# Side-chain swaps in a minibinder against ArfGAP1

A tryptophan on a β-strand is the most distinctive residue of this site on ADP-ribosylation factor GTPase-activating protein 1 (ArfGAP1). Around it, the target presents a mixture of hydrophobic and charged side chains to a 66-residue minibinder.

Target sequence: MASPRTRRVLKEVRTQDENNTCFECGAFNPQWVSVTYGIWICLECSGKHRGLGVHLSFVRSVTMDKWKDIELEKMKAGGNGKFRLFLELQEDYDPNWTLQDKYNSRAAALFRDKGARPEGEGTHPERDASPPQGTPSGT

Starting binder: KRYTEAEIRRLVRDYMRYRREYRRYAEEQGEEDYEEEEGEGEEEEFERFYRKFYFFLEEQQEQQQQ

Folding the sequences together gives this model.
Amino acid sequence: MASPRTRRVLKEVRTQDENNTCFECGAFNPQWVSVTYGIWICLECSGKHRGLGVHLSFVRSVTMDKWKDIELEKMKAGGNGKFRLFLELQEDYDPNWTLQDKYNSRAAALFRDKGARPEGEGTHPERDASPPQGTPSGT
Amino acid sequence: KRYTEAEIRRLVRDYMRYRREYRRYAEEQGEEDYEEEEGEGEEEEFERFYRKFYFFLEEQQEQQQQ
């Protein structure tokens, strides 16, 4: 069960960054997330994401799962709009990706790698003092 | 969309399988695993998630009917 603080944080995050519709299909009021990307997804898309495997998509339910602080921070750092824009700006972007191809892409892998890094260690100013806004150097 | 009891049970089984995969992956990465309820058996866990899925789906259907 999510704590009162967790529920409060997630309710706020849901109102931001296009998070009130499913990242994959646009269904209103998604109740599931992929912590890996900080995106919000509906029940049906959450099942498809679980099929990708935990290493590609770490699915959580807003209501059914216990939440760790690191998972909340990942939701704050990501977002439907942020991830959509990031993908659209990558060299390998394909608007017709299948779900498997999208989440096995170099674009998705790059996004996962940035989210997996320890944060705040000496204020590393590498290409990520802010969210990617242009063509991040994928090298 | 309405889900039958059999479909809900399948959702729960798939979800619980996913949680076991998560635990294995987290252990390989050296992370803590917090998904267990102490003293809960597999059948108790299934019933807990079945109730959560059931109520979630019931709420969703009610919103769509309005």

All structures and binding changes here come from computational prediction, not from measurement. Each variant is made from the best design so far, called the template.

## 1. Lysine in place of Leu57

The binder is modified with lysine in place of Leu57, and its predicted affinity falls sharply. Leu57, in the binder's second helix, rests against target Leu43, whereas the variant has no reliable pose. A charged group is probably a poor partner for that hydrophobic side chain. Leu57 stays.

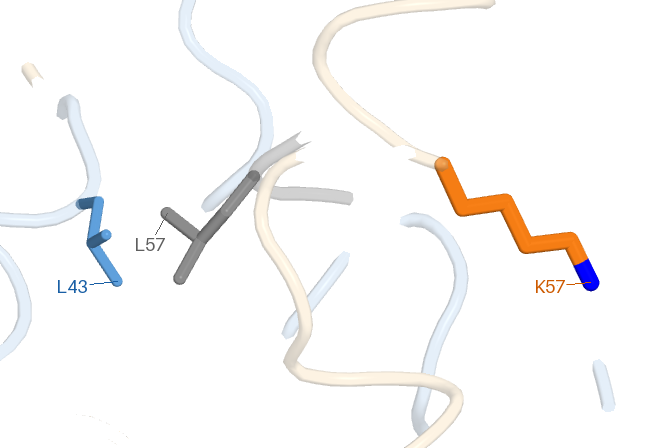
Lysine (orange) in place of Leu57 (gray), laid onto the earlier pose, with target Leu43 (blue). These views use one predicted model apiece and draw its polar contacts as dashes; a bond that most other predictions lack is treated as absent in the text.

## 2. Alanine in place of Tyr18, leucine in place of Lys52

Engineered into the template, alanine in place of Tyr18 and leucine in place of Lys52 loosen predicted binding. Tyr18, in the first helix, lies against target Arg50, Val54 and Val59 and hydrogen-bonds to the backbone of Ser57 and Val59. Lys52, in the second helix, touches target Met64.

The variant cannot be placed with confidence and is dropped. Losing the ring is a plausible cause, but this pair does not separate the two swaps.

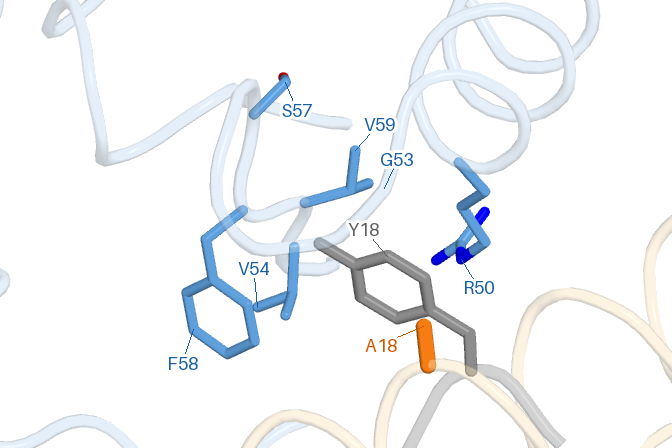
Alanine in place of Tyr18, with target Arg50, Val54, Ser57 and Val59.

## 3. Valine in place of Lys52

For the variant with valine in place of Lys52, modelled binding deteriorates. Lysine's long side chain reaches target Met64, while valine yields no dependable pose. Being short and β-branched, valine may both reach less far and suit the helix less well. The template is unchanged.

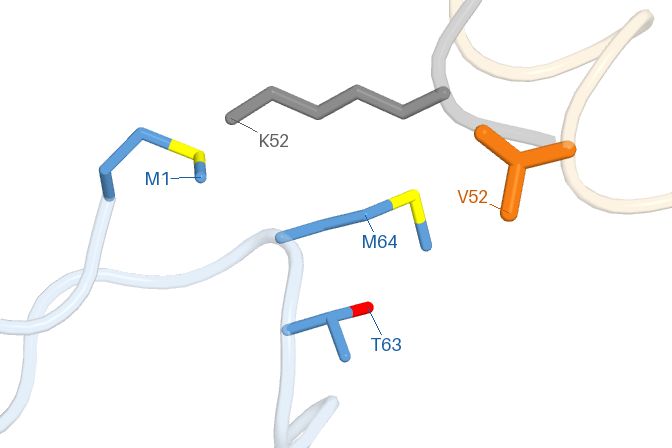
Valine in place of Lys52, with target Met1, Thr63 and Met64.

## 4. Isoleucine in place of Glu37, leucine in place of Phe49

Should isoleucine be put in place of Glu37 and leucine in place of Phe49, recognition of the target is expected to deteriorate. The binder's loop loses the salt bridge from Glu37 to target Lys66, and isoleucine finds no lasting partner. Position 49, in the second helix, has no consistent target contact before or after. Either the lost charge pair or altered packing within the binder could be responsible, and neither swap is kept.

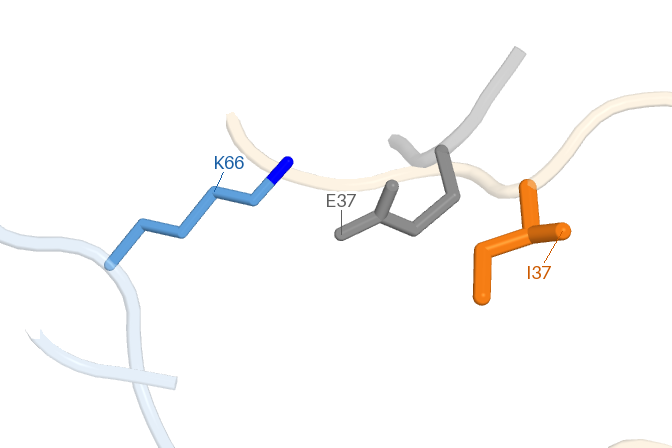
Isoleucine in place of Glu37, with target Lys66.

## 5. Histidine in place of Tyr18

The variant with histidine in place of Tyr18 is predicted to bind better. Histidine still meets target Arg50, Val54 and Val59 and keeps the hydrogen bond to the Val59 backbone, though the one to Ser57 disappears. Binder Tyr15 also gains packing against target Asp65. The smaller ring may fit more comfortably while still offering a flat face and a polar edge. This variant becomes the template.

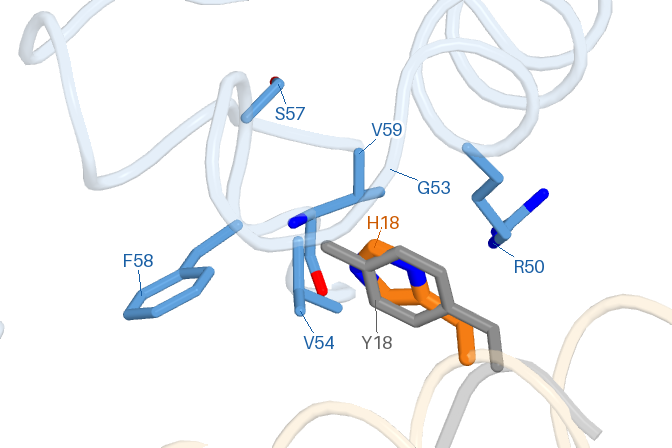
Histidine in place of Tyr18, with target Arg50, Val54, Ser57 and Val59.

## 6. Isoleucine in place of Phe53

With isoleucine in place of Phe53, the binder is expected to hold the target less tightly. From the second helix, Phe53 touches both Trp32 and Met64 of the target, but isoleucine reaches only Met64. Binder Tyr15 picks up contacts with target Val59 and the Ser61 backbone, which apparently do not make up for the missing ring. Phe53 stays.

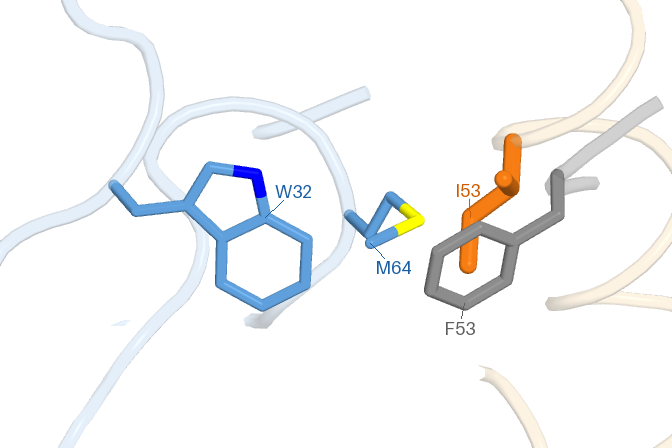
Isoleucine in place of Phe53, with target Trp32 and Met64.

## 7. Tryptophan in place of Asp14, alanine in place of His18

The binder is modified with tryptophan in place of Asp14 and alanine in place of His18, and its computed affinity falls steeply. In the template, both first-helix residues touch target Arg50, with Asp14 forming a salt bridge. The swaps remove that charge along with the ring that bonds to target Val59, and no trustworthy pose remains. Either could account for the loss, and both are discarded.

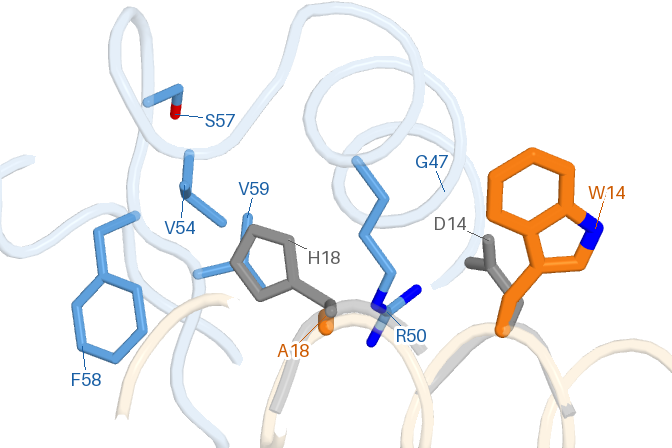
Tryptophan in place of Asp14 and alanine in place of His18, with target Arg50, Val54 and Val59.

## 8. Arginine in place of Phe53

Introduced into the template, arginine in place of Phe53 loosens modelled binding. Arginine holds on to neither Trp32 nor Met64 of the target, and the binder shifts. Its Tyr15 gains contacts with target Val59 and Arg60, while its Phe56 leaves target Gln31. A flexible, charged side chain seems unable to stand in for the hydrophobic ring, and the swap is not kept.

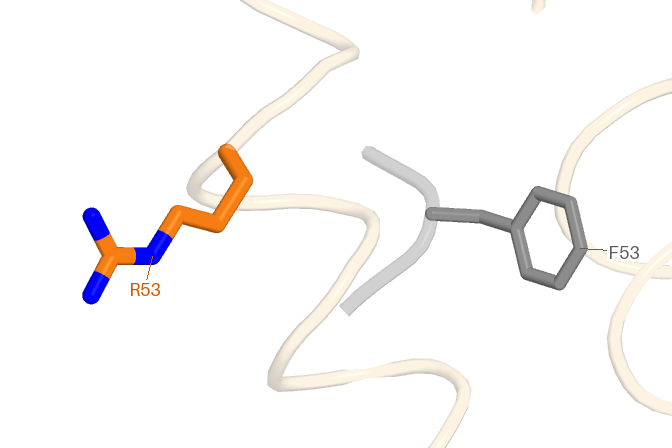
Arginine in place of Phe53, with the old binder laid onto the new pose and no target residue near enough to draw.

## 9. Leucine in place of Phe56

For the variant with leucine in place of Phe56, predicted binding is essentially unchanged. Phe56, in the second helix, lies against target Gln31 and Met64, whereas leucine makes no persistent contact. Binder Tyr25 also loses touch with target His55. These contacts appear to contribute little, but with nothing gained the template retains Phe56.

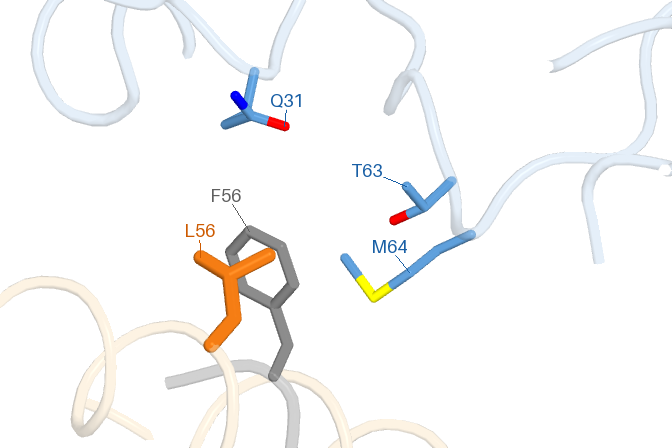
Leucine in place of Phe56, with target Gln31, Thr63 and Met64.

## 10. Glutamate in place of Tyr34

Should glutamate be put in place of Tyr34, recognition is expected to continue much as before. This loop position gives up a hydrogen bond to target Arg60 and packing against Lys68, while binder Gln63 gains a hydrogen bond to target Asn29. The tyrosine's contacts may be minor, or the new bond may offset them. Tyr34 stays.

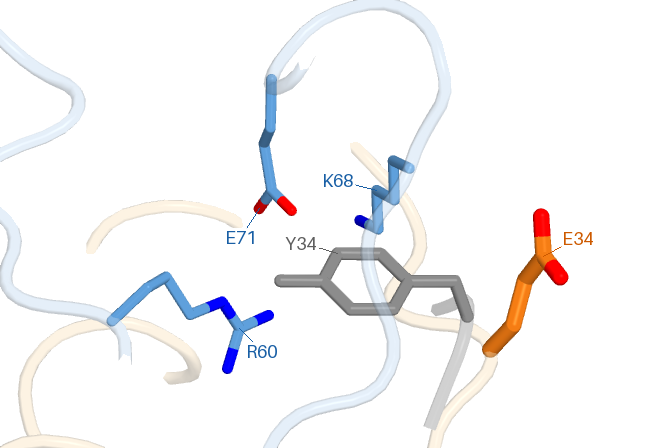
Glutamate in place of Tyr34, with target Arg60, Lys68 and Glu71.

## 11. Methionine in place of His18

The variant with methionine in place of His18 is predicted to bind far worse. Histidine sits among target Arg50, Val54 and Val59, but methionine gives no convincing pose. It has no ring and its side chain cannot donate a hydrogen bond, which suggests that hydrophobic bulk alone is insufficient here. His18 stays.

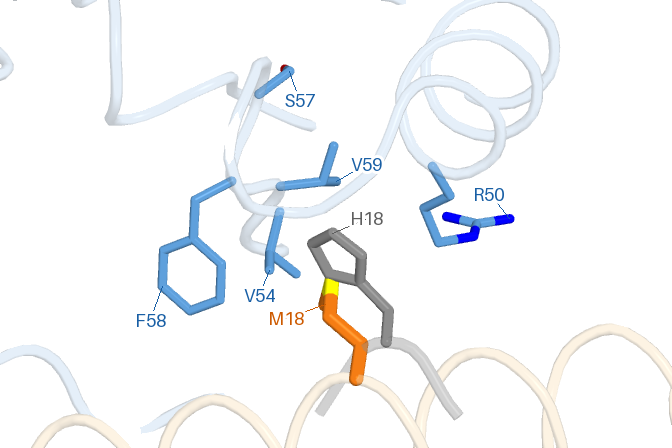
Methionine in place of His18, with target Arg50, Val54 and Val59.

## 12. Phenylalanine in place of Leu57

With phenylalanine in place of Leu57, the binder is expected to bind less tightly. Leu57 only grazes target Leu43 in this template, while phenylalanine packs against it, and binder Tyr15 gains a hydrogen bond to the backbone of target Ser61. These added contacts do not explain the decline. Leucine is retained.

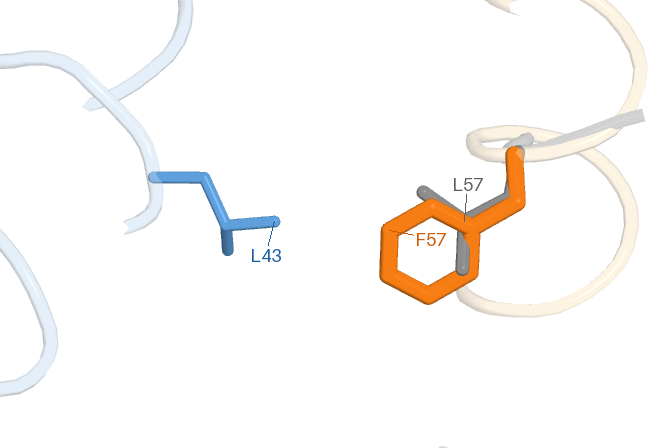
Phenylalanine in place of Leu57, with target Leu43.

## 13. Lysine in place of Tyr15

The binder is modified with lysine in place of Tyr15, and its predicted affinity rises. Tyr15, in the first helix, touches target Trp32 and Asp65 and hydrogen-bonds to the latter. Lysine instead lies against Met64 and forms a salt bridge with Asp65, and binder Lys52 gains a hydrogen bond to the backbone of target Met64. A positive charge probably complements the aspartate better than a neutral hydroxyl does. Lys15 joins His18 in the template.

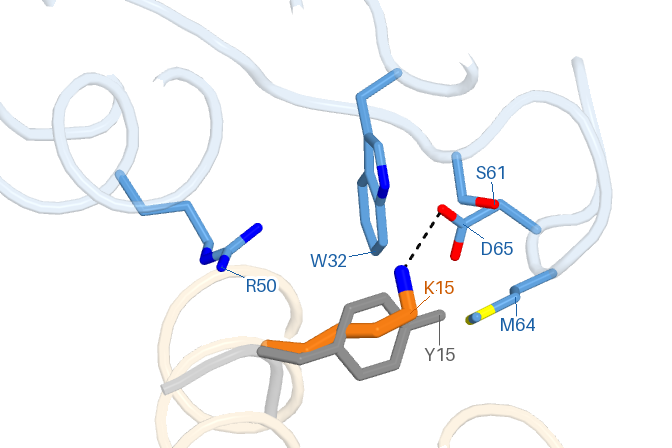
Lysine in place of Tyr15, with target Trp32, Met64 and Asp65.

## 14. Arginine in place of Tyr22, aspartate in place of Glu47

Engineered into the template, arginine in place of Tyr22 and aspartate in place of Glu47 tighten computed binding. Position 22, in the first helix, contacts target Phe58 both before and after, while position 47, in the second, has no stable target contact in either form. Arginine can make a cation–π interaction with an aromatic ring, but the contacts show no clear cause and neither swap is tested alone. Both are carried forward.

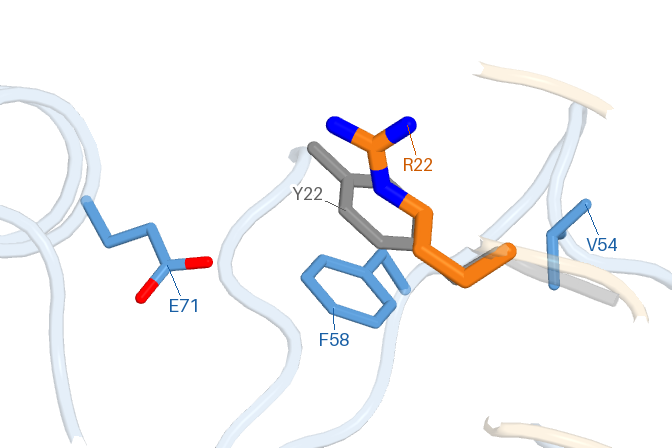
Arginine in place of Tyr22, with target Val54, Phe58 and Glu71.

## 15. Aspartate in place of Phe53

For the variant with aspartate in place of Phe53, modelled binding deteriorates severely. The ring that spans target Trp32 and Met64 is gone, and the binder has no well-defined pose. A short carboxylate probably covers little of this nonpolar surface and is costly to remove from water. Phe53 stays.

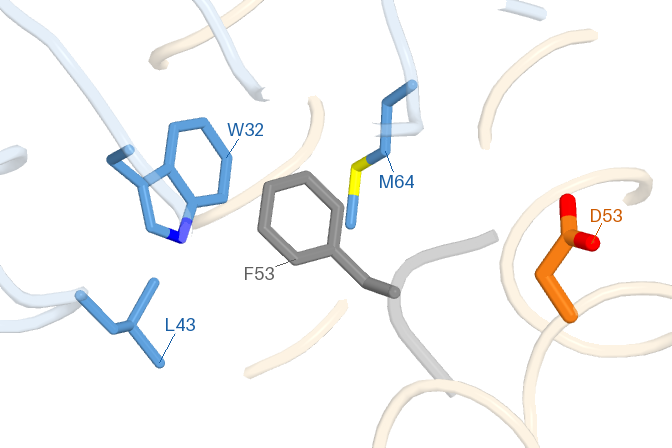
Aspartate in place of Phe53, laid onto the earlier pose, with target Trp32, Leu43 and Met64.

## 16. Leucine in place of Lys52

Should leucine be put in place of Lys52, recognition is predicted to stay about the same. Leucine loses the backbone hydrogen bond to target Met64 but still touches that residue and adds Met1. Binder Glu37 also regains its salt bridge with target Lys66. This tolerance points to alanine as the problem in variant 2, although the template has changed since then. Lys52 is retained.

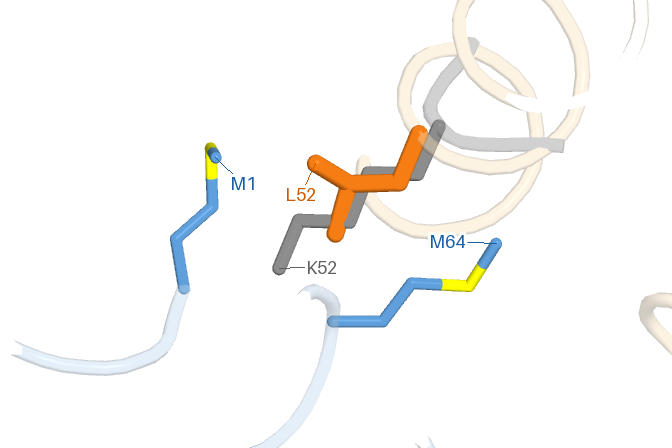
Leucine in place of Lys52, with target Met1 and Met64.

## The resulting design

The best design is variant 14, which differs from the start by Lys15, His18, Arg22 and Asp47. It is predicted to bind far better than the starting binder, with a confidently modelled interface.

Final binder: KRYTEAEIRRLVRDKMRHRRERRRYAEEQGEEDYEEEEGEGEEEEFDRFYRKFYFFLEEQQEQQQQ

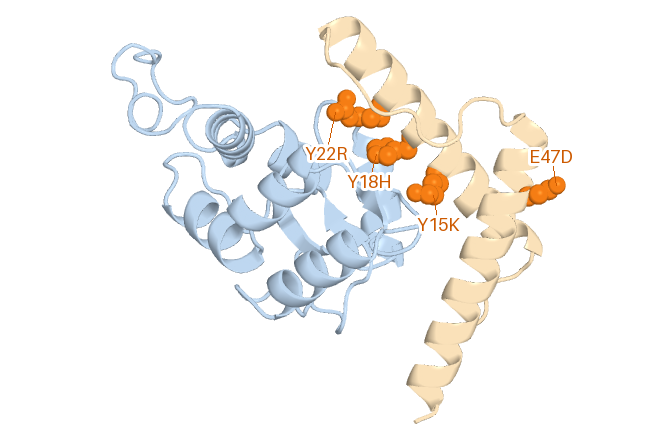
The final complex, with the target in pale blue, the binder in pale orange and the changed side chains as orange spheres.

## What the target wants from a binder

The predictions favor a ring on each helix. At binder position 18, it should fit against target Arg50, Val54 and Val59 and hydrogen-bond to the Val59 backbone, with histidine preferred to tyrosine. At position 53, phenylalanine spanning target Trp32 and Met64 outperforms every replacement tried.

Around these anchors, they favor lysine at 15 opposite target Asp65 and leucine at 57 near target Leu43. The best design also pairs Asp14 with target Arg50 and Arg22 with target Phe58, though their individual contributions are unresolved. Position 52 accepts lysine or leucine against target Met64, and positions 34 and 56 each tolerate the one swap tried.

The predictions argue against removing either anchor ring, above all for methionine at 18 or aspartate at 53. They also disfavor valine at 52, phenylalanine at 57 and, more strongly, lysine at 57.